User: The target is a PhiE125 gp8 family phage protein from Novosphingobium.

Target sequence: MGLTLIAASAAAPVDLEEVKRWCKIEVDDDDAIVEMLIAAASELVQNFIGKAITEQLWLITLPAFADTVELEPGPVVEVTAVRYLDEDRIEQILDPAIYIEDTISAPARLVRDPDQSWPATASPTVPNVVSIEFTTGPEEADPRVKAAIMATVAQWYDNRIPGALPAGVTAMLQPMRRMVL

Starting binder: RRAEEIRQYAERIRRFLERLERRSRKELRNGASPAVAREMEENLAKVRARLEDQLAFLRRAER

Co-folded model of the target and the binder:
């Protein structure tokens, strides 16, 4: 099973000027450094939560169809395509009627309709026979995520050493973390 | 063939593309660096290619 980010906005979840105001940075000299710290902090926050903090397009690849596939990272918005290699190794788009999107559960799942059958595919020894493309994450970052990023950047900037997320930040983010049930 | 359902999936990726395009225009107005601008355009190109693939499949399904 493979998991690949196809696309996301390159825009940071927080504005550079808002971060500079929070950090009380009054000069432009460090703008490139601050942008880099924002990117690093954003990645750490996203990894800690285990969910997409902004909207993203992801691809899951599998050697064969499975009757249930968990879609992560969440929160999943919608499936945009399911593709597969047929017996002749030609790429096809799966008829969406064959599956059900369960985006209510956490994690979201793609499930075969019990009244349907998966089409025949290339041998599972061929890599990446099945692929599921989906969108996930909110259009705008949650205010708690924005605050966490700004607080983290402020600490790193003041100390001139990037590090782990501050303990106060992780405590604030704990309720948002992905849970395995 | 279920051309209508395939059309709905193409619409999903098209809406995602439109949202990314709006965000990219906002960031360019806000002075995005050349590196950020390049990354934004690369991401848009990837999504556009995915939309084109869906539209090609839709045209075949409607025959």
């Amino acid at each position: 099973m493979g998991l690949t980010l196809i696309a996301a906005s390159a825009a940071a979840p927080v504005d550079l000027e808002e971060v500079k105001r929070w950090c009380k940075i009054e000069v432009d000299d460090d703008d490139a450094i601050v942008e880099m710290l924002i990117a690093a902090a954003s990645e750490l926050v996203q990894n800690f939560i285990g969910k997409a903090i902004t909207e993203q397009l992801w691809l899951i690849t599998l050697p064969a169809f499975a009757d249930t596939v968990e879609l992560e990272p969440g929160p999943v918005v919608e499936v945009t395509a399911v593709r597969y290699l047929d017996e002749d190794r030609i790429e096809q788009i799966l008829d969406p009627a064959i599956y059900i999107e369960d985006t209510i559960s956490a994690p979201a799942r793609l499930v075969r309709d019990p009244d349907q059958s998966w089409p025949a595919t290339a041998s599972p020894t061929v890599p990446n026979v099945v692929s599921i493309e989906f969108t996930t994450g909110p259009e705008e970052a949650d205010p708690r995520v924005k605050a966490a990023i700004m607080a983290t950047v402020a600490q790193w900037y003041d100390n001139r050493i990037p590090g782990a997320l501050p303990a106060g930040v992780t405590a604030m983010l704990q309720p948002m973390r992905r849970m395995v049930l | 063939r279920r051309a209508e359902e395939i059309r709905q999936y193409a619409e999903r990726i098209r809406r995602f593309l439109e949202r990314l395009e709006r965000r990219s225009r906002k960031e360019l107005r806000n002075g995005a660096s050349p590196a950020v601008a390049r990354e934004m355009e690369e991401n848009l190109a990837k999504v556009r290619a995915r939309l084109e693939d869906q539209l090609a499949f839709l045209r075949r399904a409607e025959r």

Expert: All structures and binding effects here come from computation, not measurement.

User: The first variant edits the binder: R to K at position 2, R to N at positions 12 and 19, and F to Y at position 57. On the target, R2 pairs with D95, R12 with E78 and E101, and R19 with E55 and E139, while F57 touches I93. Would this hurt the binder's predicted grip?

Expert: Yes, predicted binding weakens greatly, and no reliable pose emerges. Asparagine cannot replace those salt bridges, a plausible cause, though no edit is isolated. The starting binder remains the template, the best design so far.

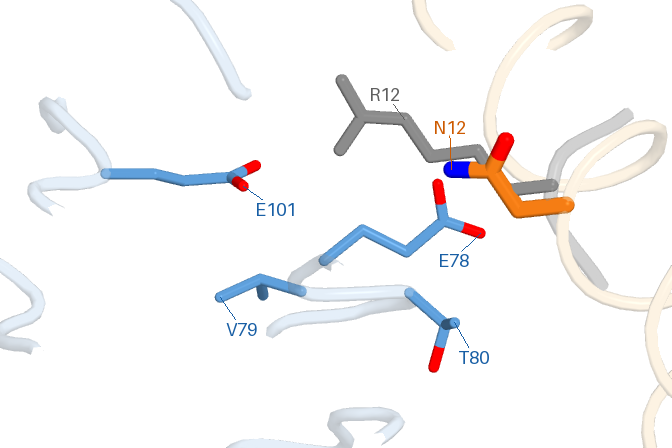
R to N at position 12 beside target E78 and E101, with the old side chain gray, the new orange and the target's residues blue. Throughout, dashed lines are the polar contacts of just the one model drawn; the text counts only contacts that most of the models share.

User: Can F to L at position 16, N to P at 43, V to S at 47 and F to V at 57 be regarded as beneficial? F16 lies against target E55, Q56, L57 and T135, N43 hydrogen-bonds to A8's backbone, V47 grazes A7 and L57, and F57 meets I93.

Expert: No, the set is predicted to be very detrimental, leaving the placement uncertain. Smaller side chains may sacrifice packing, and proline may disrupt the second helix.

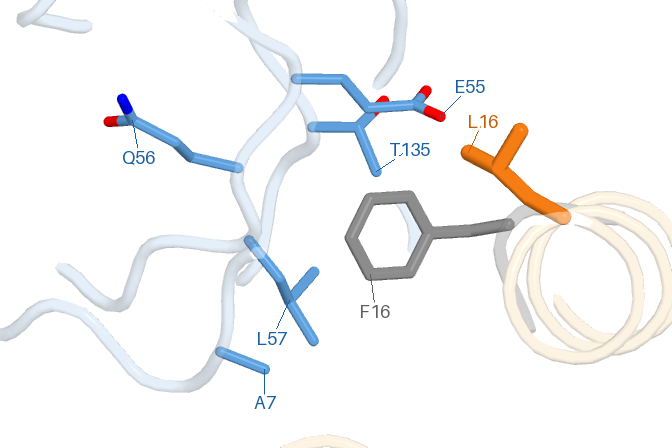
F to L at position 16, laid onto the template's pose, near target E55, Q56, L57 and T135.

User: Does computed affinity rise or fall with L to V at position 20, R to T at 23, E to I at 27 and V to A at 47? L20 touches target S9, R23 pairs with E55 and E140, E27 touches A11, and V47 grazes A7.

Expert: Predicted affinity falls. Binder V20 and T23 both touch target S9, while I27 and A47 make only glancing contact. Losing R23's salt bridges may contribute.

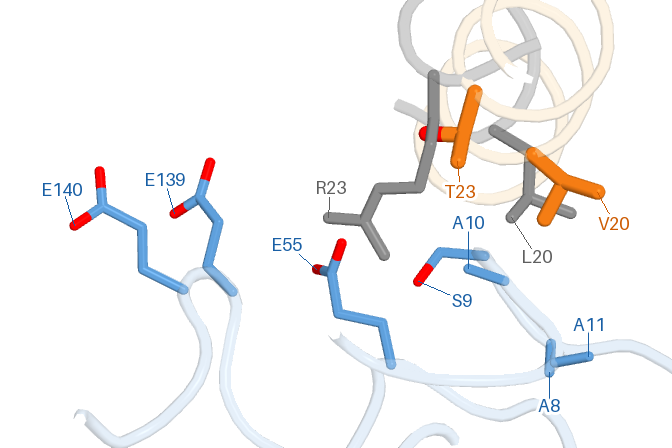
R to T at position 23 and L to V at 20, near target S9, E55 and E140.

User: Does modelled binding survive A to R at position 61? This alanine, on the second helix, has no steady target contact.

Expert: Yes, it is predicted to stay intact. Arginine finds no lasting partner either, so the template stands.

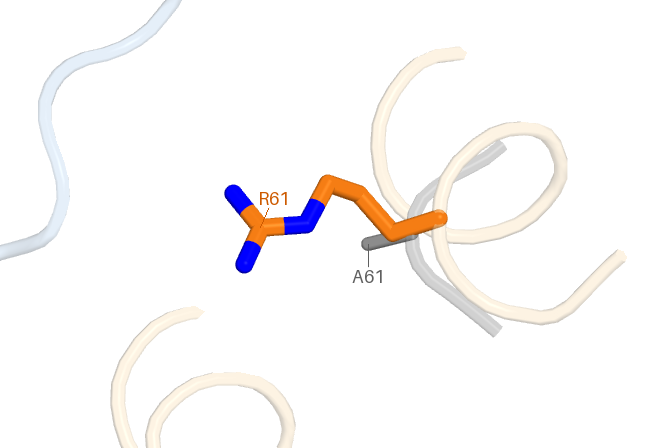
A to R at position 61, with no target residue close enough to draw.

User: Might the variant with N to H at position 43 be expected to bind more poorly? N43 touches target A7 and bonds to A8's backbone.

Expert: No, modelled binding is similar. Histidine touches both alanines and keeps the hydrogen bond, apparently doing the same job. The edit is not kept.

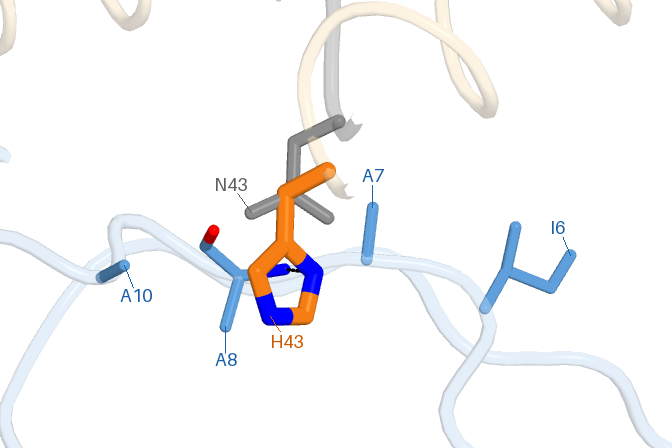
N to H at position 43, beside target A7 and A8.

User: Predict the consequence of E to R at position 5, E to S at 27, S to T at 33 and Q to R at 54. E5 and E27 sit near target D95 and D15 respectively, S33 has no steady partner, and Q54 bonds to T80's backbone.

Expert: Stronger engagement is predicted, so this becomes the template. R5 forms a salt bridge with target D95, and R54 with E133 despite nearby R83. T33, in the binder's loop, hydrogen-bonds to E35, and S27 removes a negative charge near D15. Better charge matching is a likely reason, but the edits share the credit.

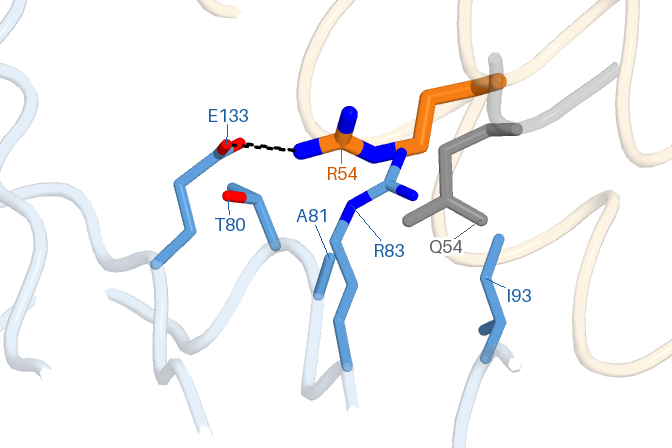
Q to R at position 54, near target T80, R83 and E133.

User: Would R to D at position 12 hurt the modelled grip? R12 pairs with target E78 and E101 and bonds to V79's backbone.

Expert: Yes, predicted binding weakens. Aspartate loses those bonds and puts a negative charge beside target E78, probably repelling it.

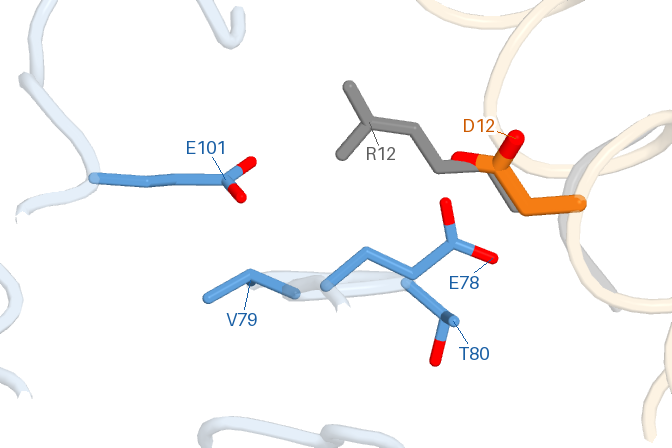
R to D at position 12, near target E78, V79 and E101.

User: Is it beneficial to combine R to E at position 19, L to W at 20, K to R at 26 and N to A at 43? R19 pairs with target E55 and E139. L20 only brushes E55, K26 brushes D15, and N43 brushes A7 through A10.

Expert: No, the prediction is far poorer, with no dependable pose. Glutamate facing target glutamates is one suspect, and tryptophan's bulk another.

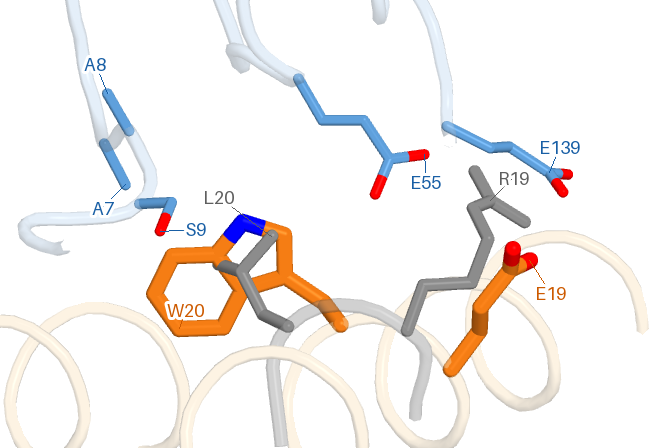
R to E at position 19 and L to W at 20, laid onto the template's pose, near target S9, E55 and E139.

User: Is predicted affinity gained or lost with I to V at position 13, R to K at 23, T to R at 33 and F to R at 57? I13 touches target L57, R23 bonds to A12's backbone, T33 bonds to E35, and F57 touches I93.

Expert: Neither; computed affinity is conserved. R33 gains a salt bridge with target E35 and K23 bonds to E139's backbone, while V13 and R57 lose packing. These effects may cancel, and the template is unchanged.

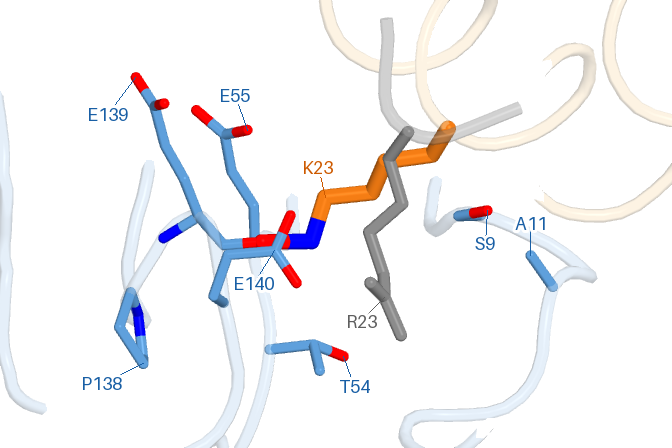
R to K at position 23, near target S9, A11 and E139.

User: Is binding expected to survive N to G at position 30? N30 ends the first helix, hydrogen-bonding to target D15 and, backbone to backbone, to E17.

Expert: Yes, and it is predicted to improve, so G30 enters the template. Its backbone bonds to both target L16 and E17, perhaps because glycine allows a closer approach. Binder K26 now pairs with D15, although R5 loses D95.

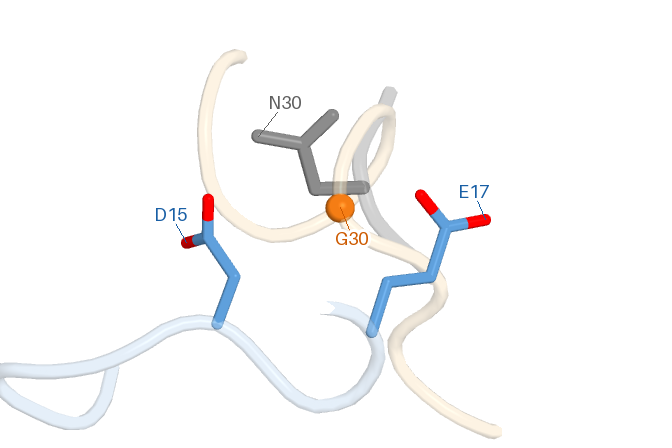
N to G at position 30, beside target D15 and E17.

User: Might the variant with F to D at position 16, L to S at 20, L to M at 51 and R to V at 54 be predicted to bind more poorly? F16 covers target A7, E55 through L57 and T135, L20 touches A8 and S9, L51 grazes L57, and R54 pairs with E133.

Expert: Yes, far poorer binding is expected, and the pose is unresolved. Stripping central hydrophobic groups, adding acid near target E55 and losing the salt bridge could all contribute.

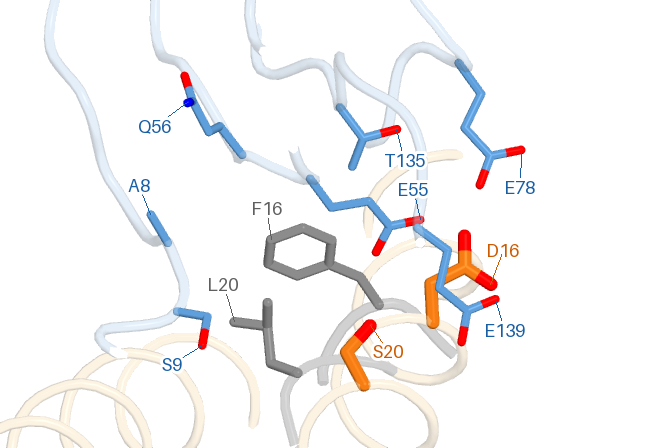
F to D at position 16 and L to S at 20, laid onto the template's pose, near target A8, S9, E55 and T135.

User: What do you predict for Y to L at position 9? Y9 rests on target V79, T80, A81 and P96, and hydrogen-bonds to Y99.

Expert: Stronger engagement is expected, and L9 joins the template. Leucine nestles against target T80, I93 and P96, and binder R5 regains its salt bridge with D95. A compact hydrophobic group seems to suit this patch better, even without the hydrogen bond.

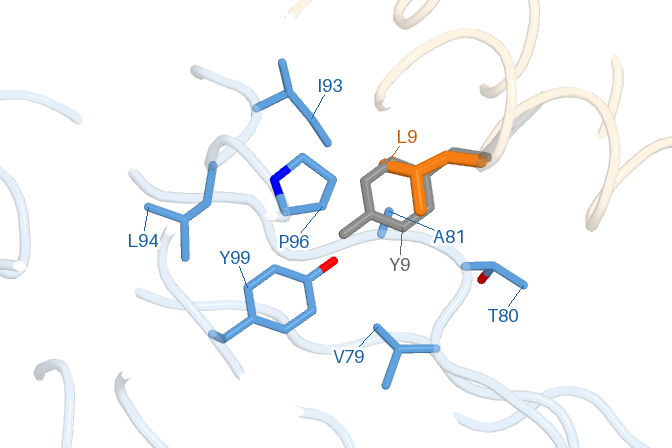
Y to L at position 9, among target T80, I93, P96 and Y99.

User: Would R to G at position 12 loosen the predicted grip? R12 still holds target E78, E101 and V79's backbone.

Expert: Yes, modelled binding weakens. Glycine scarcely reaches target E78 and T80. Since aspartate also fares worse, arginine's own bonds probably matter, beyond avoiding repulsion.

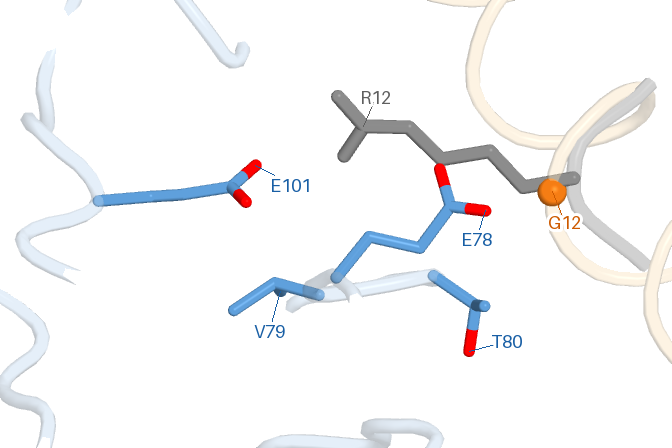
R to G at position 12, near target E78, T80 and E101.

User: Can R to K at position 22 be called beneficial? R22 forms a salt bridge with target E139.

Expert: No, it is predicted to be inconsequential and is not kept. Lysine preserves the bridge, suggesting either positive side chain serves.

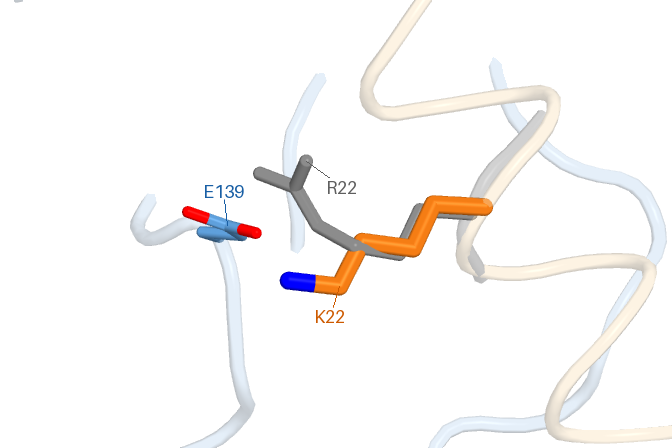
R to K at position 22, beside target E139.

User: Explain whether R to H at position 19 gains or loses computed affinity. R19 lies against target E55 and E139, pairing with E55.

Expert: It loses a great deal of predicted affinity. Histidine touches both and hydrogen-bonds to E55, but being shorter and mostly neutral, it likely cannot replace the salt bridge. Binder L9, I13 and L20 also lose some packing.

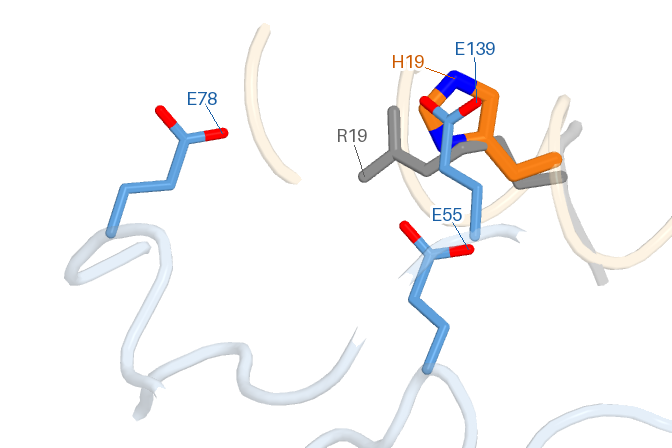
R to H at position 19, near target E55 and E139.

User: Does modelled binding survive R to L at position 19, where arginine makes that same bridge to target E55?

Expert: No, it weakens in the prediction, though less than with histidine. Leucine touches only target E139, again pointing to the lost charge. Binder R23 takes up E55, perhaps softening the loss.

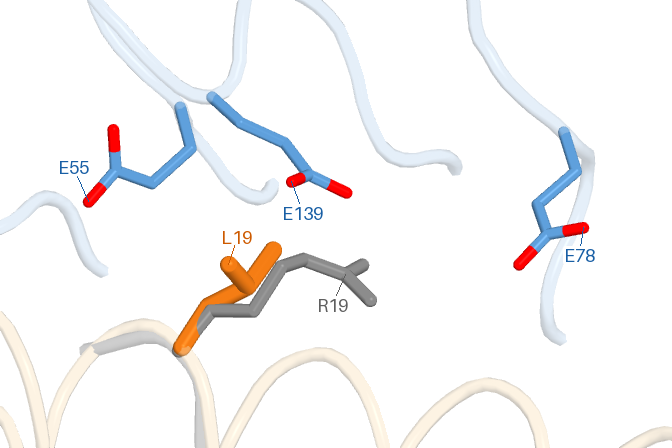
R to L at position 19, near target E55 and E139.

User: Might the variant with I to Y at position 6, R to F at 19, R to K at 23 and M to L at 40 be expected to bind more poorly? I6 touches target I93, R19 pairs with E55, R23 bonds to A12's backbone, and M40 touches A10 and A11.

Expert: Yes, much poorer binding is expected, with no trustworthy pose. Losing R19 fits the earlier variants, but the other edits may add to the damage.

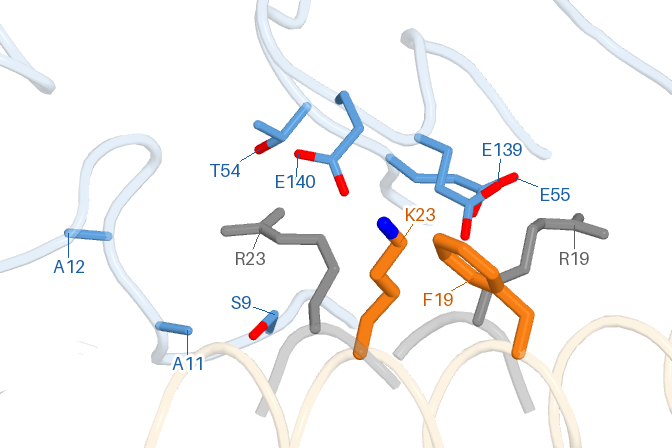
R to K at position 23 and R to F at 19, laid onto the template's pose, near target A12, E55 and E139.

User: Which design comes out best?

Expert: The template carrying R5, L9, S27, G30, T33 and R54. It is predicted to bind far better than the start, with a confidently modelled interface.

Final binder: RRAERIRQLAERIRRFLERLERRSRKSLRGGATPAVAREMEENLAKVRARLEDRLAFLRRAER

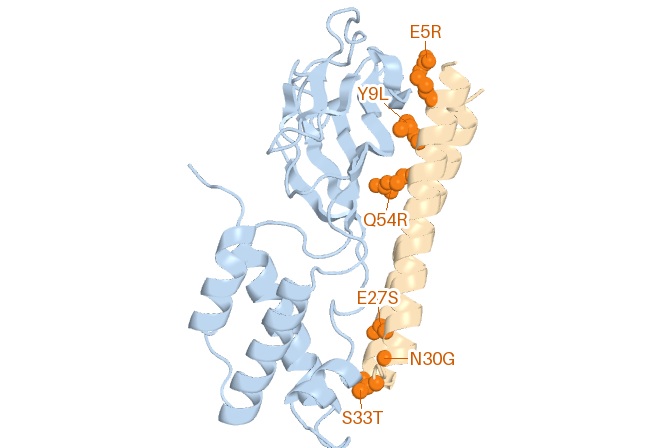
The whole final complex, with the target pale blue, the binder pale orange and the side chains that differ from the start as orange spheres.

User: What does this target want from a binder?

Expert: The predictions favor positive charges along the first helix, facing the target's acids. Binder R12, at E78 and E101, and R19, at E55, have the clearest support, while position 22 accepts arginine or lysine. R5 at target D95 and the second helix's R54 at E133 fit this theme, though they are tried only as part of a group.

The predictions also favor compact leucine at position 9, against target T80, I93 and P96, and glycine at 30, for backbone pairing with L16 and E17. Binder F16 and L20 supply central packing and T33 a hydrogen bond to target E35, but none is tested alone.

What the predictions disfavor is acidic or neutral replacements at positions 12 and 19 and, less certainly, shrinking the central hydrophobic side chains or putting proline within a helix.